Student: The target is the MepB protein of Staphylococcus: MNKQIDDSLRIITTALSCFENIQIDKLKVEDWNTEYGAYDCIINNQSFKTRLAKKTPKKSGYFLALWKKDESNKNIPFNETDIENKLIISIQDESKIGQFVFPKKVLIEKGILQSKRHKGKMAFRIYPIWETSLNKTAQKSQAWQKQYFIDLSNDVNKEELYSLYFE

The starting antibody Fv, numbered sequentially along each chain, is: VH: QVQLQQSGPRLVRPSQTLSLTCAISGDSVSDPELQWSWIRQSPSRGLEWLGRTQYIPGWNNEYAVSVKSRITVNPDTSRNQFTLQLNSVTPEDTALYYCARANLEDTDYYIDYWGQGTLVTVSS VL: QSALTQPASVSGSPGQSITISCTGTSSNIYDFEEFTWYQQHPDKAPKVLLYYTDLRASGVSSRFSGSKSGNTASLTISGLQAEDQADYHCSSELDPRTWVFGGGTKLTVL

Folding the sequences together gives this model.
């Protein structure tokens, strides 16, 4: 049993429990990234890739790795064909629980996925709305990230959650 | 406070292997957000990044093209240090060698701490 | 050939502002997205000044500022002081796996 996979699955399952007929199908673990809660799944007939972000006590925000192995067993960025739909990034930080759900188009535009326009990245930081003491680069990142964020710590807006995942 | 303490020989003969060690205090060499690099400096080449190691579940190493065939960077988690091995040295490898920590800001890494430097001379 | 080009030297008088450039030699602007600047005094290790193009490292004076346009980064030092006399280096990622440094710029304060 992998704790990070179980925690990530629990957060997603709990978040979606407010919808009667939505369930997670075809779960496939990414063996080389289990420490980051990495798996692929189908939810409501849509494809998702997942991560569980890590807290970084010395810095604001949270860290995640997003990489794959090439044919020579070296780490490389994911490219635009490696994510079909969206990336779910869960955060569990004591009582603070939240998720980012990034469409692949946003990941391409922000240079996280390798494309003809971007070399790609193998790690990046995320900044939930509860992060308030940020430098100017982090504030800029938080500003574009926040539209893909949902706070799950308290009551959740069902329409916002549904739109984030499925629309 | 993070400190990087270098050790190793100051004189190495041509064709031998240059070996340097960087001991880390205040951090873990296996912290997945951090990268651990070797950089050298000479009057003719300026600062030259040689290579790095990083723990991204599993150790990921990357090396500069100019030295890729001769270099190895090895982490040692039990001693919280990392080493440089540069094989088949020539007098052109004479330089001031630094170890360094790189940190992630948003999506990009930058070097934020440097070791004290070790001047290595390669000569007969 | 270095992928990052800096002027070999610049000079200025106390109180003046100066700018040091760092230009990528690749036509692919994706190679040089963000830049880091280092200050190095004689017989000392380099010390980070700016990272992510324009973020000041802890303890660095607001007299140091950074910007970029395309593949060219600029370090500006305002209100020059004698202790600013040093070598200044830029660096950037060439791709997600490798780094390059510029040739360095010697700043003389006259």
């Amino acid at each position: 049993m992998n704790k990070q996979i179980d925690d990530s699955l629990r957060i997603i399952t709990t978040a979606l429990s407010c919808f009667e007929n939505i369930q997670i199908d075809k779960l496939k673990v990414e063996d080389w990234n289990t420490e980051y809660g990495a798996y692929d799944c189908i939810i409501n007939n849509q494809s998702f890739k997942t991560r569980l972000a890590k807290k970084t006590p010395k810095k604001s925000g949270y860290f995640l790795a997003l990489w794959k192995k090439d044919e020579s067993n070296k780490n490389i960025p994911f490219n635009e064909t490696d994510i079909e739909n969206k990336l779910i990034i869960s955060i569990q930080d004591e009582s603070k629980i939240g998720q980012f759900v990034f469409p692949k188009k946003v990941l391409i535009e922000k240079g996280i996925l390798q494309s003809k326009r971007h070399k790609g990245k193998m790690a990046f930081r995320i900044y939930p709305i509860w992060e308030t003491s940020l430098n100017k680069t982090a504030q800029k990142s938080q500003a574009w990230q926040k539209q893909y964020f949902i706070d799950l710590s308290n009551d959740v807006n069902k329409e916002e959650l549904y739109s984030l995942y499925f629309e | 406070q993070v400190q990087l303490q270098q050790s190793g020989p100051r004189l190495v003969r041509p064709s031998q292997t240059l070996s340097l060690t960087c001991a880390i205090s205040g951090d873990s060499v296996s912290d997945p957000e951090l990268q651990w690099s070797w950089i050298r400096q000479s009057p003719s080449r300026g600062l030259e990044w040689l290579g790095r190691t990083q723990y991204i579940p599993g150790w990921n190493n990357e090396y500069a093209v100019s030295v890729k065939s001769r270099i190895t960077v090895n982490p040692d988690t039990s001693r919280n240090q990392f080493t440089l091995q540069l094989n088949s040295v020539t007098p052109e490898d004479t330089a001031l060698y630094y170890c360094a920590r790189a940190n992630l800001e948003d999506t990009d890494y930058y070097i934020d701490y440097w070791g004290q430097g070790t001047l290595v001379t390669v000569s007969s | 050939q270095s992928a990052l080009t800096q002027p070999a030297s610049v000079s200025g008088s106390p109180g003046q502002s100066i700018t040091i450039s760092c230009t990528g030699t690749s036509s692919n602007i994706y190679d040089f997205e963000e830049f880091t600047w280092y200050q190095q005094h004689p017989d000392k290790a380099p010390k980070v000044l700016l990272y992510y193009t324009d973020l000041r490292a802890s303890g660095v004076s607001s007299r140091f500022s950074g910007s970029k346009s395309g593949n060219t980064a600029s370090l500006t030092i305002s209100g020059l002081q004698a202790e600013d006399q040093a070598d200044y280096h830029c660096s950037s990622e060439l791709d997600p796996r490798t780094w390059v440094f510029g040739g360095g710029t010697k700043l003389t304060v006259l």

Tutor: All structures and outcomes here are computed predictions about the binding interface, not measurements.

Student: Heavy-chain E33 forms salt bridges with target K59 and R125 and rests against F63. After E33→M, how well does the antibody bind?

Tutor: About as well as before, by prediction, so glutamate stays. Methionine lies against target T56 and F63, and this packing may offset the lost salt bridges.

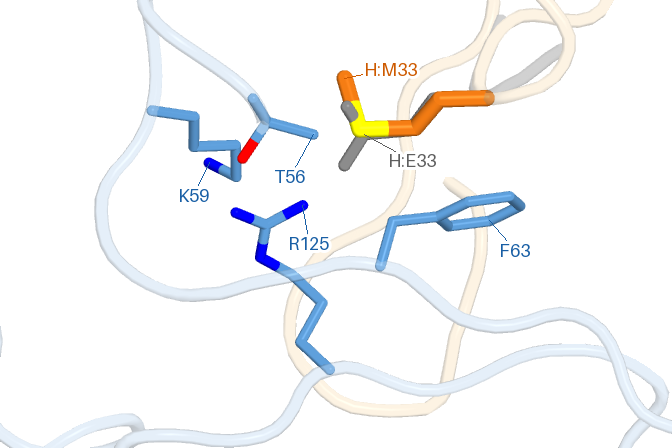
Heavy-chain E33→M, with the old side chain gray, the new one orange, and target T56, K59, F63 and R125 blue. Here and below, any dashes link polar atoms that lie close in one sampled model; the text counts only contacts that most of the models share.

Student: Light-chain D31 only grazes target K119. Can D31→Y out-bind the best design so far?

Tutor: No, it is predicted to tie. Tyrosine packs against target K119, and light-chain R97 gains a salt bridge to target D70, without evident benefit.

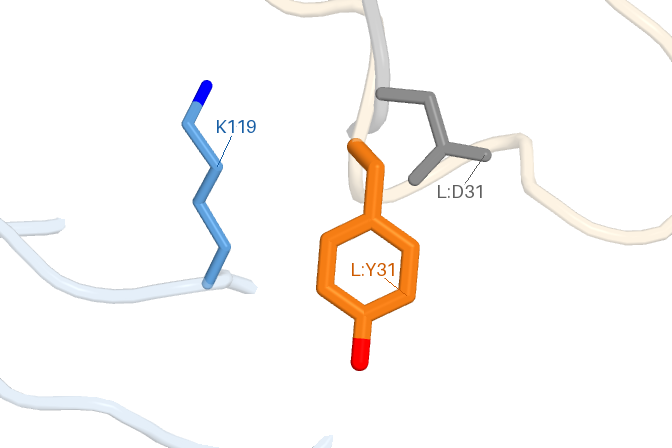
Light-chain D31→Y beside target K119.

Student: Light-chain P96 nestles against target P77 and K119. Would P96→R outcompete the best design so far?

Tutor: No, it is expected to lose by a wide margin. Arginine scarcely reaches target K119 and G120. It probably suffers from giving up the packing while bringing positive charge near a lysine.

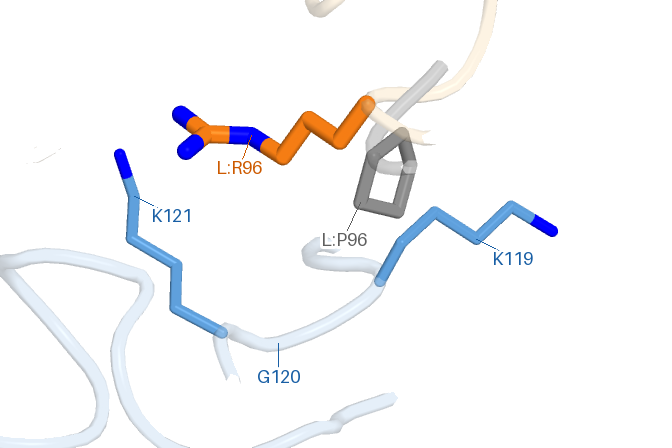
Light-chain P96→R near target K119, G120 and K121, with the old binder overlaid on the new pose.

Student: Heavy-chain D108 has a salt bridge to target K121. Does D108→E bind more tightly?

Tutor: No, predicted binding is essentially unchanged. Glutamate makes the same bridge, suggesting that the flexible lysine accommodates either length of acid.

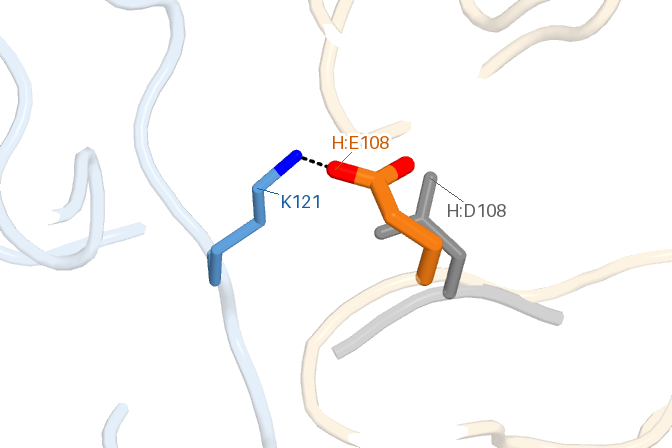
Heavy-chain D108→E beside target K121.

Student: Heavy-chain Y109 lightly brushes target F63 and A123. How does binding fare after Y109→H?

Tutor: It is predicted to weaken. Histidine holds no lasting target contact, and heavy-chain L104 loses its packing against target A123 and F124. The tyrosine may therefore brace CDR-H3, the loop carrying both antibody residues.

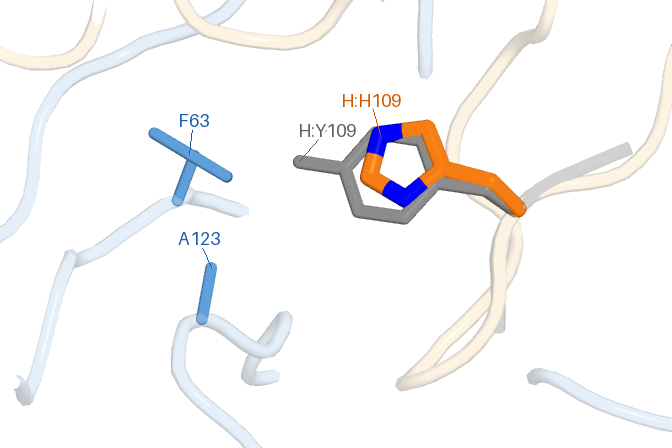
Heavy-chain Y109→H with target F63 and A123.

Student: Back to light-chain P96, against target P77 and K119. Can P96→Y beat the best design so far?

Tutor: No, the computed result is a tie. Tyrosine settles against target I76, P77 and M122. Unlike arginine, the uncharged ring seems to replace the packing that proline supplies.

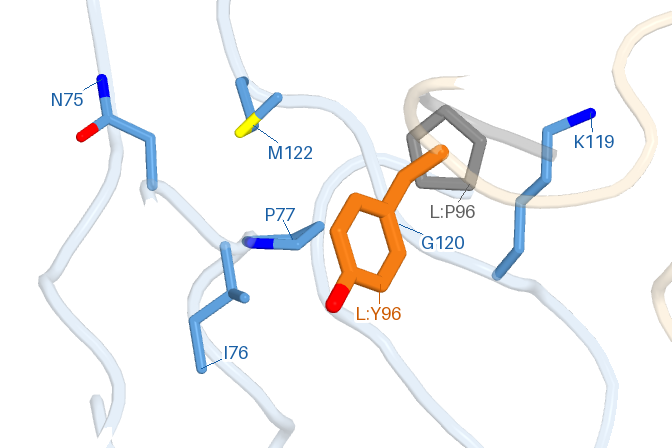
Light-chain P96→Y among target I76, P77, K119 and M122.

Student: Heavy-chain L104 packs against target F63, A123, F124 and R125, with a backbone hydrogen bond to K59. Would L104→F outcompete the best design so far?

Tutor: Plausibly not; the models look evenly matched. Phenylalanine keeps all those contacts, so this largely nonpolar patch appears to accept a bigger hydrophobic group without rewarding it.

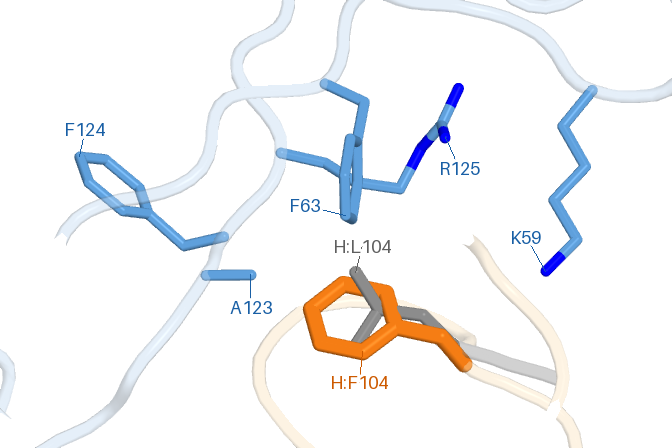
Heavy-chain L104→F with target K59, F63, A123, F124 and R125.

Student: Does heavy-chain L104→D, on that same patch, tighten binding?

Tutor: No, modelled binding is weaker. Aspartate gains a salt bridge to target K59 but gives up the packing. Heavy-chain D106 loses its backbone bond to target R125, and heavy-chain D108 and light-chain E33 lose their bridges to target K121. A hydrophobic anchor here probably keeps the surrounding loops seated.

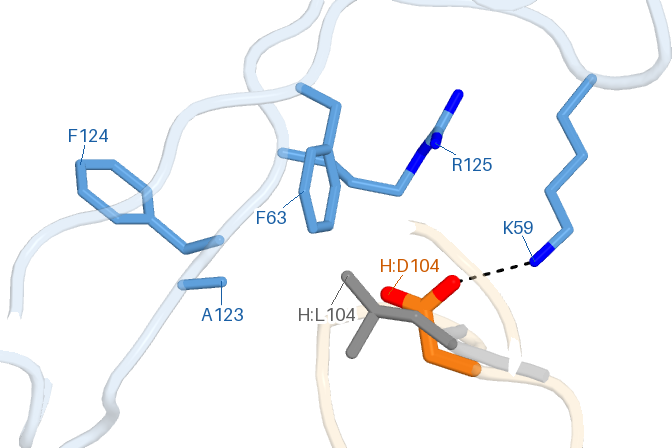
Heavy-chain L104→D with target K59, F63, A123, F124 and R125.

Student: And how well does the antibody bind with heavy-chain L104→I there?

Tutor: About as well as with leucine, the prediction says. Isoleucine retains the contacts with target K59, F63, A123 and R125, though not F124. Nonpolar character seems to matter more than exact shape.

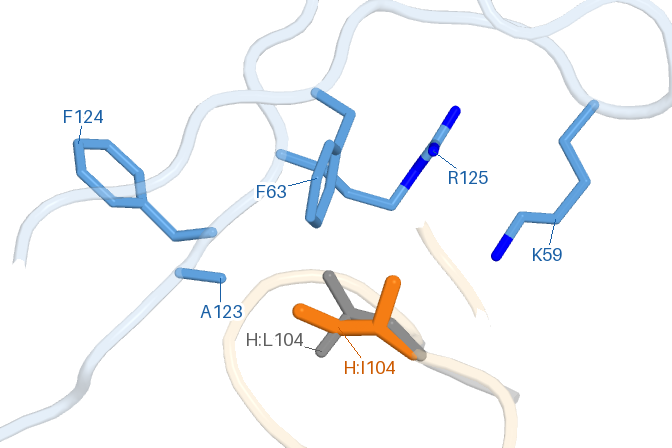
Heavy-chain L104→I with target K59, F63, A123, F124 and R125.

Student: Further along CDR-H3, heavy-chain T107 leans on target K121 and F124. Can T107→E out-bind the best design so far?

Tutor: No, it is predicted to fall short. Glutamate stays against target K121 and adds a backbone hydrogen bond there, but leaves F124. Heavy-chain L104 and D106 also lose contacts with target R125. The longer, charged side chain may unsettle the loop despite the nearby lysine.

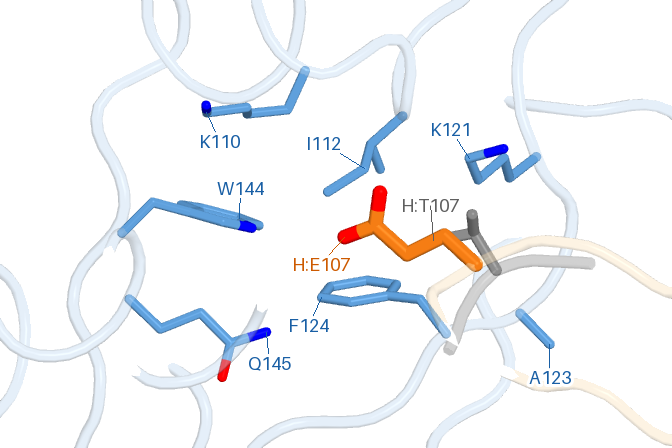
Heavy-chain T107→E among target I112, K121, A123 and F124.

Student: Light-chain L55, in CDR-L2, sits against target K136 and T137. Would L55→T outcompete the best design so far, which is still the starting one?

Tutor: Yes, it is expected to, and this mutation is carried forward. Threonine only skims target T137, while heavy-chain E105 gains a backbone hydrogen bond to target Y127. A smaller residue may let neighbouring loops settle, though the contacts alone do not explain the gain.

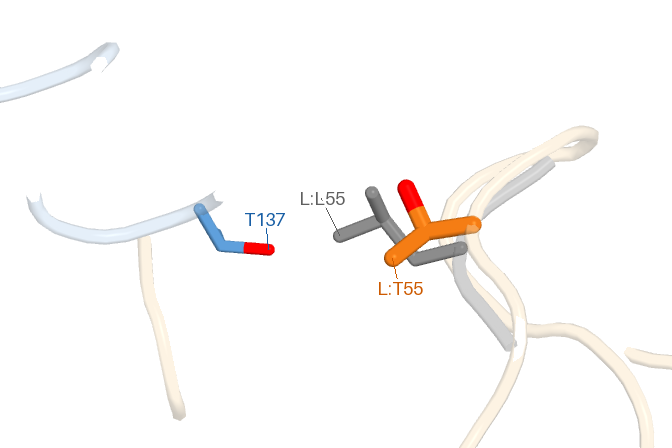
Light-chain L55→T near target T137, with the old binder overlaid on the new pose.

Student: In this design, heavy-chain P57 of CDR-H2 rests on target Y36. Does P57→G bind more tightly?

Tutor: No, computed binding hardly changes, so proline stays. Glycine makes only glancing contact with target W32, E35 and W67. Heavy-chain I56 gains packing against target A65 while the new bond to target Y127 disappears, perhaps an even trade.

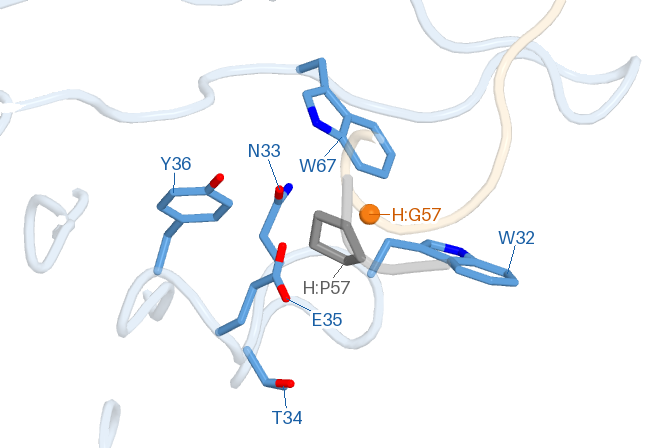
Heavy-chain P57→G with target W32, E35, Y36 and W67.

Student: Light-chain Y51, a framework residue, just reaches target T137. How good is binding after Y51→F?

Tutor: It is predicted to be much the same, and tyrosine is retained. Phenylalanine has no stable target contact. Light-chain D54 gains a salt bridge to target K140, and the bond to target Y127 again goes. The hydroxyl seems dispensable in this setting.

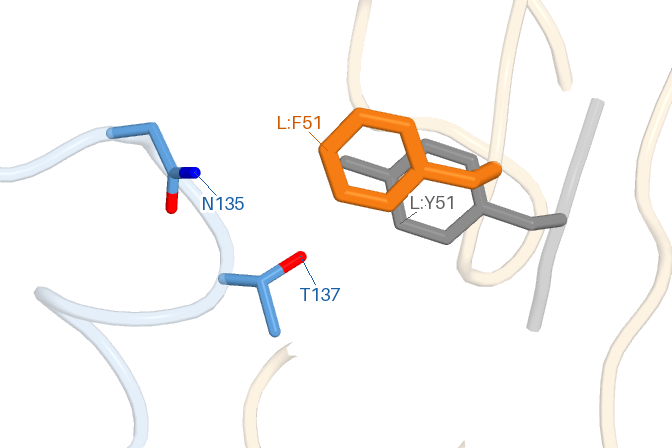
Light-chain Y51→F with target N135 and T137.

Student: Heavy-chain E33, in CDR-H1, still bridges to target K59 and R125, and now packs against T56 as well as F63. Can E33→G out-bind the best design so far?

Tutor: Yes, by prediction it can, and it joins light-chain L55→T. Glycine hardly touches target T56, K59 or F63, and no new contact accounts for the gain. Since methionine merely ties in the starting design, removing bulk may be what helps. The salt bridges may not repay the cost of fitting a long side chain here.

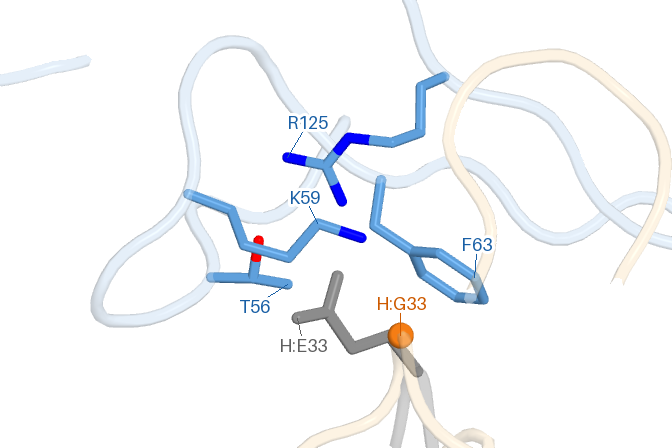
Heavy-chain E33→G with target T56, K59, F63 and R125.

Student: Heavy-chain E105 has that backbone hydrogen bond to target Y127. Would E105→S outcompete the best design so far?

Tutor: No, this candidate is predicted to bind far less well. Serine loses that bond and only brushes target T137, while heavy-chain N103 and L104 lose their hydrogen bonds to target K59. New light-chain bonds to target N135 and T137 do not compensate. Other candidates shed the Y127 bond harmlessly, so the likelier cause is that glutamate's charge and reach help hold target K59 against the loop.

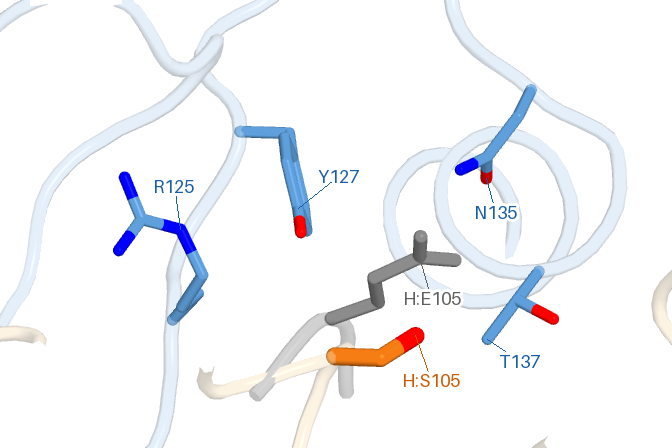
Heavy-chain E105→S with target R125, Y127, N135 and T137.

Student: With heavy-chain G33 in place, heavy-chain P57 packs against target E35, Y36 and K54. Does P57→G give tighter binding in this background?

Tutor: Yes, modelled binding is tighter, and the mutation is kept. Glycine is only in faint contact with target E35 and Y36. Heavy-chain Y55 now packs against target E35, and heavy-chain I56 against target A65 and F63, the latter released by heavy-chain L104. Because the same mutation ties earlier, a more flexible CDR-H2 may pay off only once heavy-chain E33→G makes room near target F63.

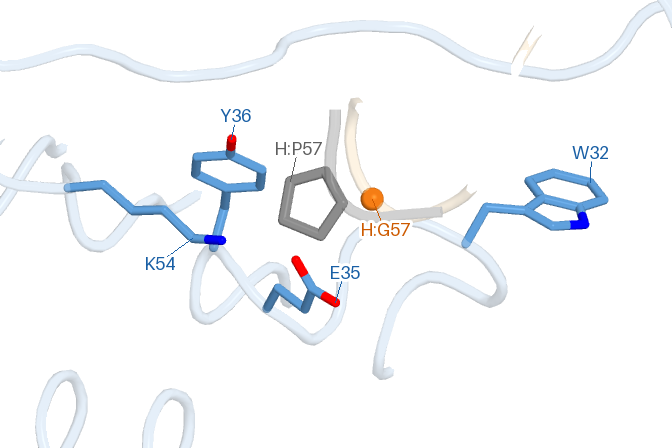
Heavy-chain P57→G with target W32, E35, Y36 and K54.

Student: Which candidate ranks highest overall?

Tutor: The one carrying light-chain L55→T + heavy-chain E33→G + heavy-chain P57→G. It is predicted to bind far better than the start, with a confidently modelled interface. Its sequence is: VH: QVQLQQSGPRLVRPSQTLSLTCAISGDSVSDPGLQWSWIRQSPSRGLEWLGRTQYIGGWNNEYAVSVKSRITVNPDTSRNQFTLQLNSVTPEDTALYYCARANLEDTDYYIDYWGQGTLVTVSS VL: QSALTQPASVSGSPGQSITISCTGTSSNIYDFEEFTWYQQHPDKAPKVLLYYTDTRASGVSSRFSGSKSGNTASLTISGLQAEDQADYHCSSELDPRTWVFGGGTKLTVL

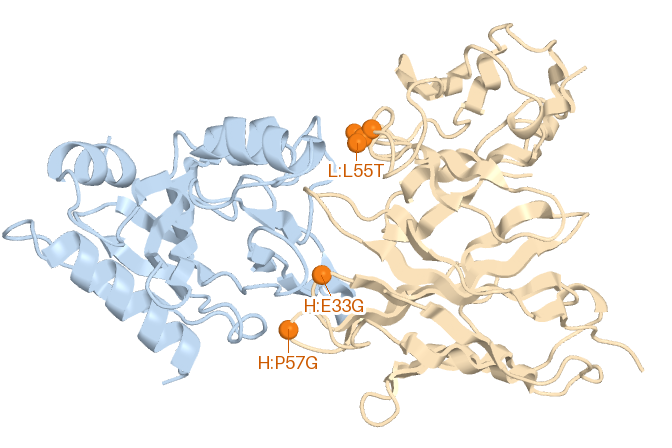
The whole final complex, with the target pale blue, the binder pale orange, and side chains that differ from the start as orange spheres.

Student: What does this target want from a binder?

Tutor: The predictions favor an interface centred on CDR-H3. Heavy-chain 104 needs a hydrophobic side chain against the target strand from A123 to R125, and leucine, isoleucine and phenylalanine all serve. Heavy-chain 105 prefers glutamate, which forms a salt bridge with target K59 in the final model. Heavy-chain D106 pairs backbone to backbone with target R125, heavy-chain T107 fits against target K121 and F124, and either acid at heavy-chain 108 meets that lysine. Heavy-chain Y109 appears to support the loop.

Around this core, the models favor small residues: threonine at light-chain 55, glycine at heavy-chain 33 and, with that in place, glycine at heavy-chain 57. Light-chain 96 accepts proline or tyrosine against target P77. They argue against arginine there, against aspartate at heavy-chain 104 or glutamate at 107, and against serine at heavy-chain 105 or histidine at 109. Even on this lysine-rich surface, an added acid is predicted to hurt when it costs nonpolar packing.